Researcher: The target is the flagellar biosynthesis protein FlgN from Pectobacteriaceae: MDMFDILTRIQDSLHQLDDILIQEQQELSAARVNAAFLHRLTENKNEQLSTLSHFDKLRIQMEQTLSIYAPYDQDPELNNCWLAIQRQTRHLSQNNHRNGLLLEQHLKHTQDALGFLEKKNQPNLYGPDGQSHRQGNKLGRKFGV

The starting minibinder is: MSEEQKKEIKEIIEELKKLAEKYKKIAEKSDYDDDPWGILYYTFAQFIEPLYEFLEEILEAEL

Predicted complex (target, then binder):
Amino acid sequence: MDMFDILTRIQDSLHQLDDILIQEQQELSAARVNAAFLHRLTENKNEQLSTLSHFDKLRIQMEQTLSIYAPYDQDPELNNCWLAIQRQTRHLSQNNHRNGLLLEQHLKHTQDALGFLEKKNQPNLYGPDGQSHRQGNKLGRKFGV
Amino acid sequence: MSEEQKKEIKEIIEELKKLAEKYKKIAEKSDYDDDPWGILYYTFAQFIEPLYEFLEEILEAEL
């Protein structure tokens, strides 16, 4: 396995991560979110990150063996691969950040609905007196159904 | 939700918390100028945190 093969394997792993993020975005765009499916996608992300880490270690070893170093300016083919890797890495980070924001919107909607149900189920006029910290502390723990 | 389902969700929450912590540590050690992977680990941890919080809300709603 030469350096071009190693860089190609890194690119393959980044493409798999992109496919995972597309599936994730599609799930997060639905009205209802399947948390078990999101967990499975997270496991798949972790597997790809482990693969990426493996080939990055091989890349560093090959750098030492050949006395060549990123961004591989002296080899246009390797340099083009490295630049593509950097672009894809930035693209993945932007997409993952977007998916995180979409998930936070679902979390906020769930938290708002839960808080509304708690207020409706408690007598508004007969709440515990002097429990101002109850709005902060008690809402968190006590604030399942 | 059954007690087995609640146990599975609790185990998933613990796994996700450990994974997010691992990724944050990796990202903190990265030199982003020399290491393109640090931002991936950071942003993946940022996704995992609301994910396990979402699971915590689901678990709490079943109580």

Modeller: All structures and binding effects here are computed, not measured.

Researcher: The first step is D35S+L51F. Binder loop residue D35 has no steady contact, while L51, in helix 2, rests against target L38 and L103.

Modeller: The pair ranks better and becomes the running best. F51 keeps those contacts and adds target H39, while S35 grazes target D56. The ring may fill more space, and serine may relieve charge repulsion; either could be responsible.

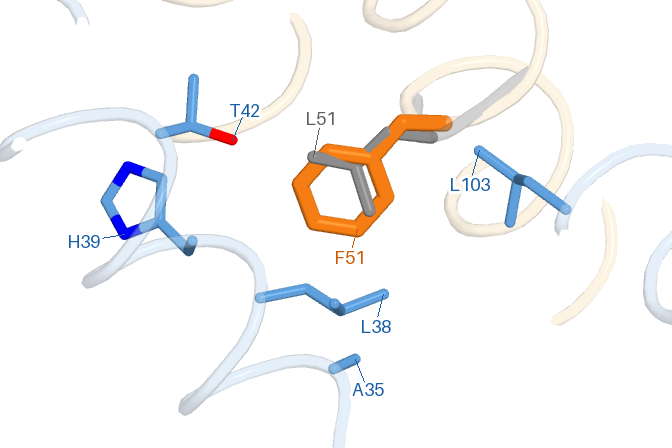
L51F, old side chain gray and new orange, with target L38, H39 and L103 in blue. Only one of the repeated predictions is pictured each time, with dashes for its possible hydrogen bonds; the text counts only contacts that most of the models share.

Researcher: What about F51I+F54I? F51 meets target L38, H39 and L103; F54, a turn along, skims H106, L107 and T110.

Modeller: It ranks far worse and is dropped. I51 retains only target L103, and I54 meets L103 and L107. The shorter, branched side chains probably cannot cover the same surface.

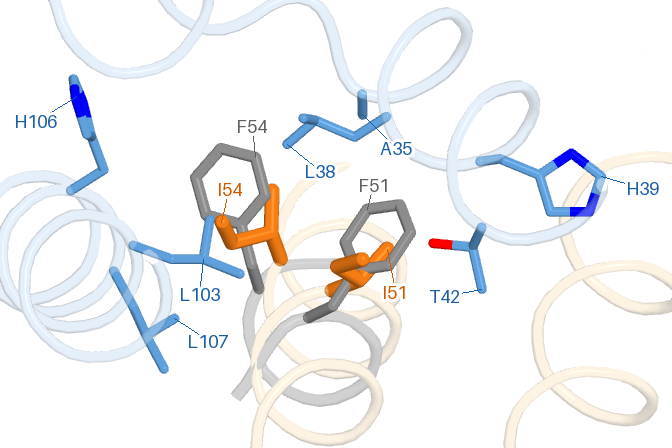
F51I+F54I beside target L38, H39, L103 and L107.

Researcher: And I12Q+E53W? I12, in helix 1, contacts target H39; E53, in helix 2, brushes L107.

Modeller: The ranking hardly moves, so neither is kept. Q12 still meets target H39, and W53 leans on L107 without evident benefit.

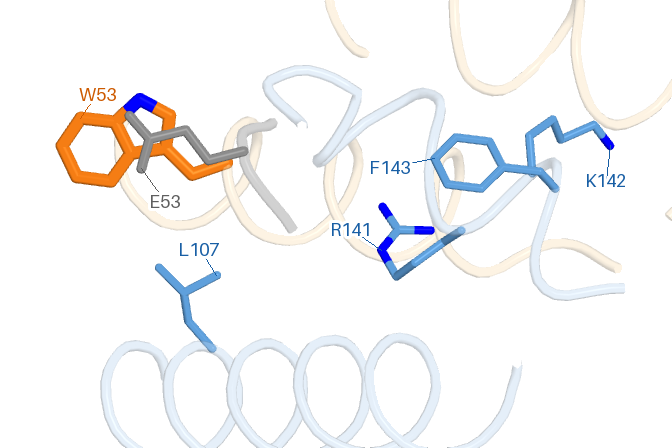
E53W near target L107 and F143.

Researcher: Next is L19R+F44E. L19, in helix 1, touches target N46; F44, in helix 2, sits against L17, K45, L49 and N96.

Modeller: This is expected to help, and both carry forward. R19 forms a salt bridge with target E43, and E44 with target K45. Pairing opposite charges plausibly outweighs the lost aromatic packing.

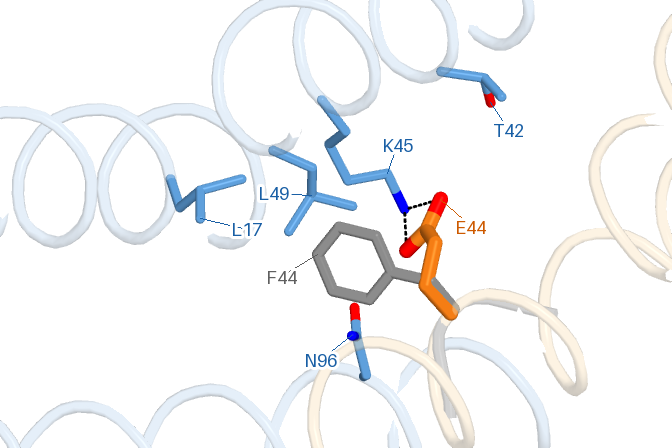
F44E among target L17, K45, L49 and N96.

Researcher: How does Y41F+E44F fare? Y41, in helix 2, hydrogen-bonds to the backbone of target L49, and E44 pairs with K45.

Modeller: It ranks worse, so the running best stands. F44 regains its packing, but the salt bridge and tyrosine's hydrogen bond disappear. Either polar loss could matter.

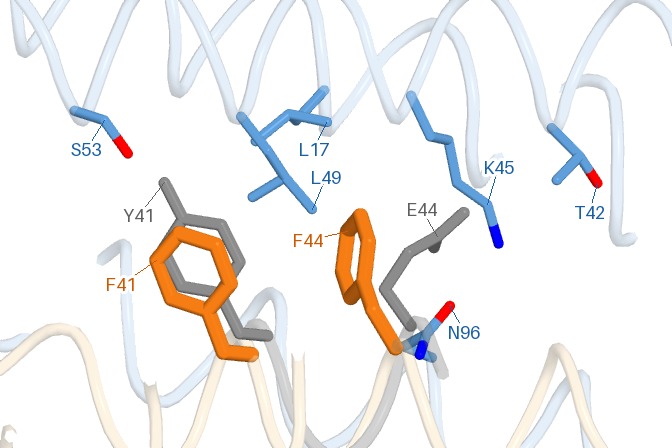
Y41F+E44F with target K45, L49 and N96.

Researcher: Consider L16R+L40Q+F47Y. L16, in helix 1, grazes target T42 and E43. In helix 2, L40 lies against target L49, T89 and L92, and F47 against E24, L28, N99, G100 and L103.

Modeller: That ranks far worse and is discarded. The binder sits differently, with Q40 meeting only target L49, Y47 only G100, and R16 skimming T42. Polar glutamine may suit leucine's largely hydrophobic site poorly, though its effect is not isolated.

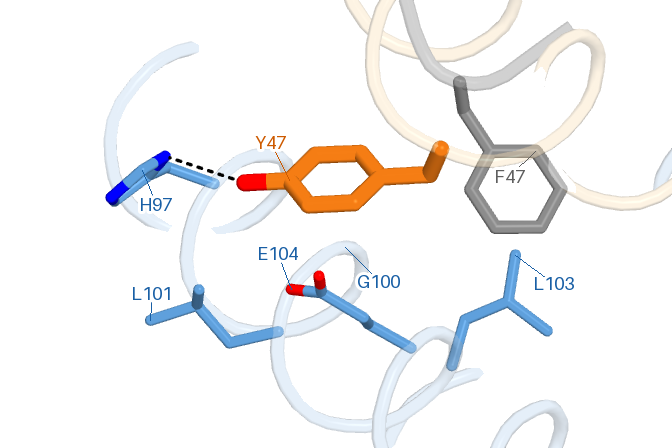
F47Y near target G100 and L103, with the old binder laid onto the new pose.

Researcher: What of L16F+F47D+F54L? L16 and F47 start as before, and F54 now touches target V33 and L103.

Modeller: It is expected to hurt badly and is not kept. F16 reaches target H39 and T42, and L54 meets L107 and T110. D47 pairs with target K45 but lies near E24, so repulsion and lost hydrophobic packing are plausible costs.

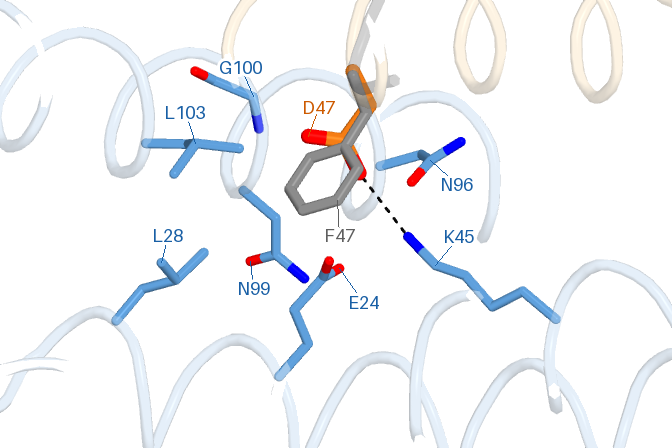
F47D beside target E24, K45 and G100.

Researcher: The next step is W37F+I39A+P50T, all in helix 2. W37 contacts target I10, L52, W82 and I85 and hydrogen-bonds to D56. I39 touches target S93, while P50 meets L103 and E104.

Modeller: This ranks better and becomes the running best. F37 occupies much the same pocket, trading target W82 for T89, and binder S35 now hydrogen-bonds to target D56. A39 only brushes target S93, and T50 keeps proline's contacts. The smaller ring may fit better, or removing proline may steady the helix.

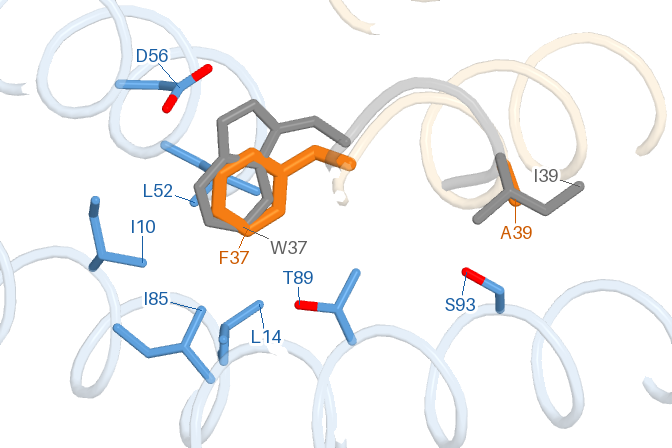
W37F+I39A with target I10, L52, D56, I85 and S93.

Researcher: And I12V+F47Y? I12 touches target H39, while F47 lies among E24, L28, L38, N99, G100 and L103.

Modeller: It ranks about the same and is not adopted. V12 keeps the contact, while Y47 hydrogen-bonds to target E24 but loses L28 and L38. Tyrosine seems tolerable, which points toward its companions in L16R+L40Q+F47Y as the trouble there.

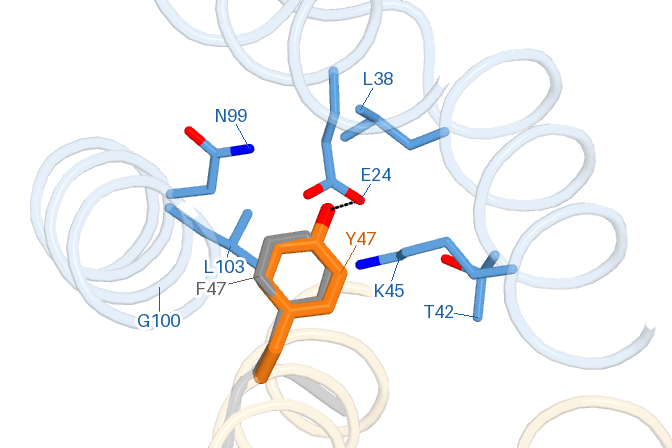
F47Y near target E24, N99 and L103.

Researcher: What about F51Q+E53R+F54D? F51 covers target L38, H39 and L103; E53 skims L107 and a loop; F54 contacts V33, L103 and H106.

Modeller: These are expected to hurt and are dropped. The binder shifts: Q51 grazes target T42 and L103, R53 has no steady partner, and D54 meets L107. Polar side chains probably suit this hydrophobic patch poorly.

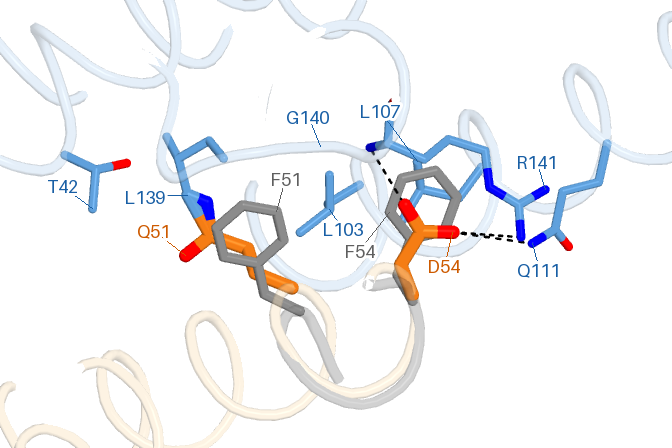
F51Q+F54D near target T42, L103 and L107, with the old binder laid onto the new pose.

Researcher: Then F47L+E53Y? F47 spans its site between target E24 and L103, and E53 lightly touches L107.

Modeller: The result is about level, leaving the running best in place. L47 keeps target E24, N99 and G100, while Y53 skims L107. A ring at binder position 47 appears optional.

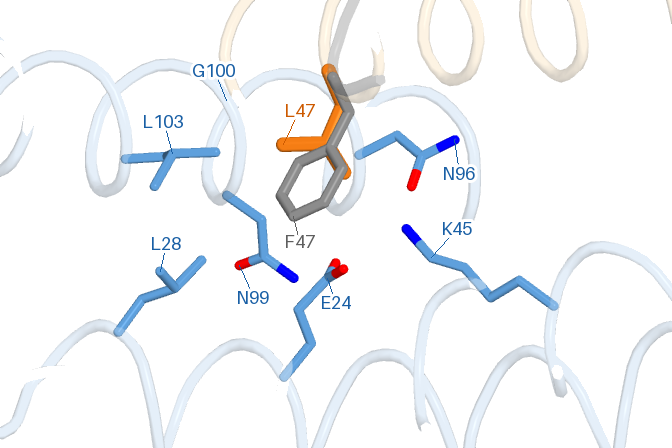
F47L among target E24, N99 and G100.

Researcher: Next comes E15D+L16A+F51V. E15, in helix 1, is near the like-charged target E43, L16 brushes T42, and F51 meets L38, H39 and L103.

Modeller: The design ranks worse and is set aside. D15 and A16 have no steady contacts, and V51 loses target H39. Reduced packing may outweigh any relief from repulsion.

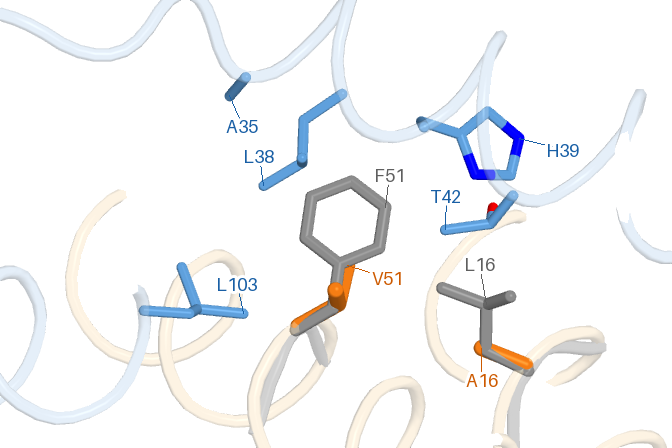
L16A+F51V beside target L38, H39, T42 and L103.

Researcher: What does S35D+F51L do? S35 now hydrogen-bonds to target D56 and R59, and F51 is as before.

Modeller: Restoring the starting residues ranks worse, so S35 and F51 stay. D35 loses those bonds and puts a like charge near target D56, while L51 trades target H39 for T42. This agrees with the first step, again without separating the replacements.

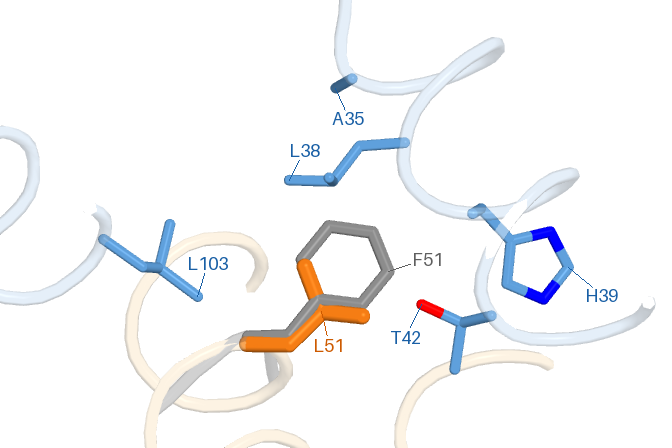
F51L with target L38, H39, T42 and L103.

Researcher: And K22R+Y32K+E53K? In helix 1, K22 grazes target S50 and Y32 has no steady partner; E53 skims target L107 and the Q135 to N137 loop.

Modeller: Little change is expected, and none is retained. R22 brushes target N46, K53 brushes L107, and K32 stays free. These positions seem peripheral.

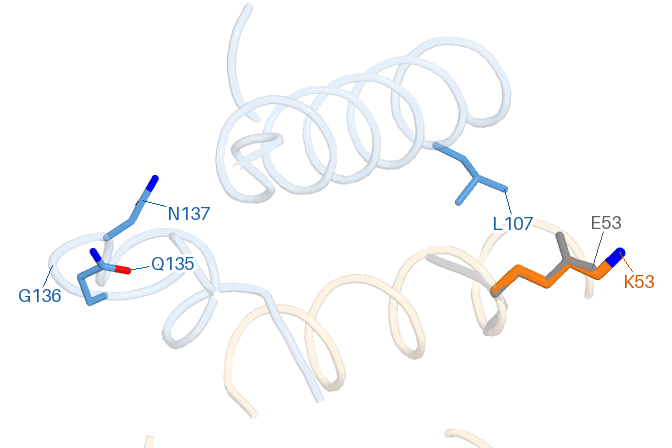
E53K near target L107, Q135, G136 and N137.

Researcher: How about R19A+F47M? R19 pairs with target E43 and touches N46; F47 still lies between target E24 and L103.

Modeller: It ranks about equally, and the running best holds. A19 loses both contacts, while M47 keeps target E24, N99 and L103. The R19 salt bridge may be dispensable, unless methionine compensates.

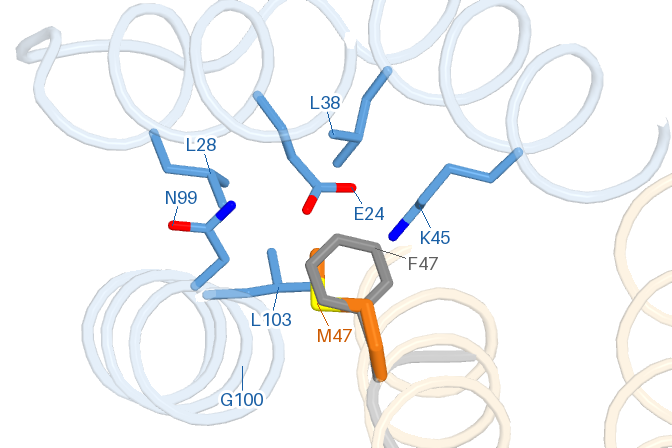
F47M among target E24, N99 and L103.

Researcher: What of K22R+E53D+E56R? K22 and E53 make the same light contacts, and E56, in helix 2, has no steady one.

Modeller: The ranking is essentially unchanged, so nothing carries forward. R22 grazes target N46, D53 grazes L107, and R56 finds no partner. Charge seems to matter little here.

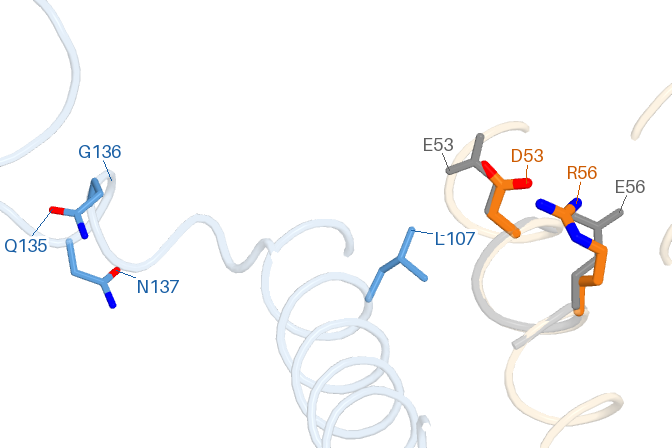
E53D+E56R with target L107, Q135, G136 and N137.

Researcher: And L16V+F37Y+E53D? L16 brushes target T42, E53 skims L107, and F37 nestles among I10, L52, D56, I85 and T89.

Modeller: This step is expected to hurt and is dropped. The binder shifts, with Y37 out of the pocket, meeting target A35 and L107 and hydrogen-bonding to H106. V16 touches target H97, and D53 has no steady contact. The pocket may accommodate a hydroxyl poorly, though the other replacements could contribute.

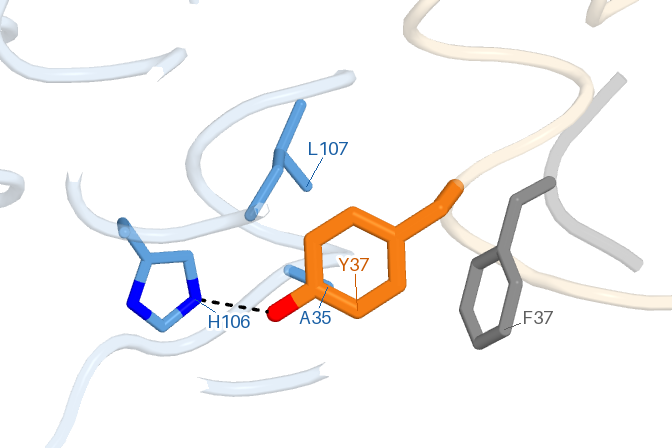
F37Y near target A35, H106 and L107, with the old binder laid onto the new pose.

Researcher: Which design is best overall?

Modeller: The one carrying L19R+D35S+W37F+I39A+F44E+P50T+L51F, which ranks far better than the start and has a confidently predicted interface: MSEEQKKEIKEIIEELKKRAEKYKKIAEKSDYDDSPFGALYYTEAQFIETFYEFLEEILEAEL

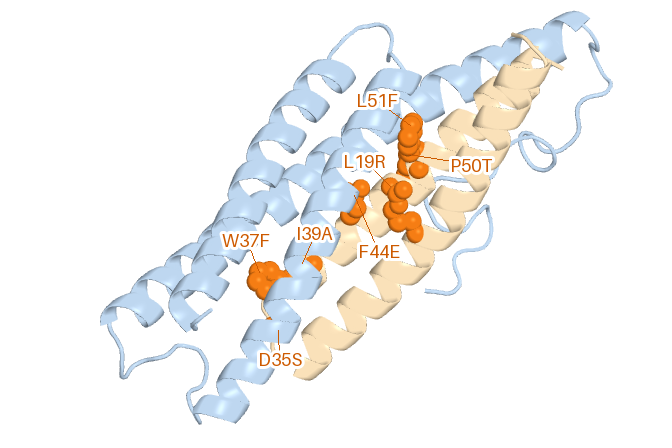
The final complex, target pale blue and binder pale orange, with side chains that differ from the start as orange spheres.

Researcher: What does this target want from a binder?

Modeller: The predictions favor a mostly hydrophobic face on helix 2: F37 in the pocket by target I10, L52 and I85, L40 against target L49 and L92, and F51 and F54 around target L103. Binder position 47 accepts aromatic or sizeable aliphatic side chains.

They also favor matched polar groups: S35 with target D56 and R59, Y41 with the backbone of target L49, and E44 with target K45. Binder positions 12, 22, 32, 53 and 56 look tolerant.

Designs rank worse when they include smaller residues at binder position 51 or 54, aspartate at 35 or 47, glutamine at 40, or tyrosine at 37. Because the replacements come in groups, each of these preferences remains an inference.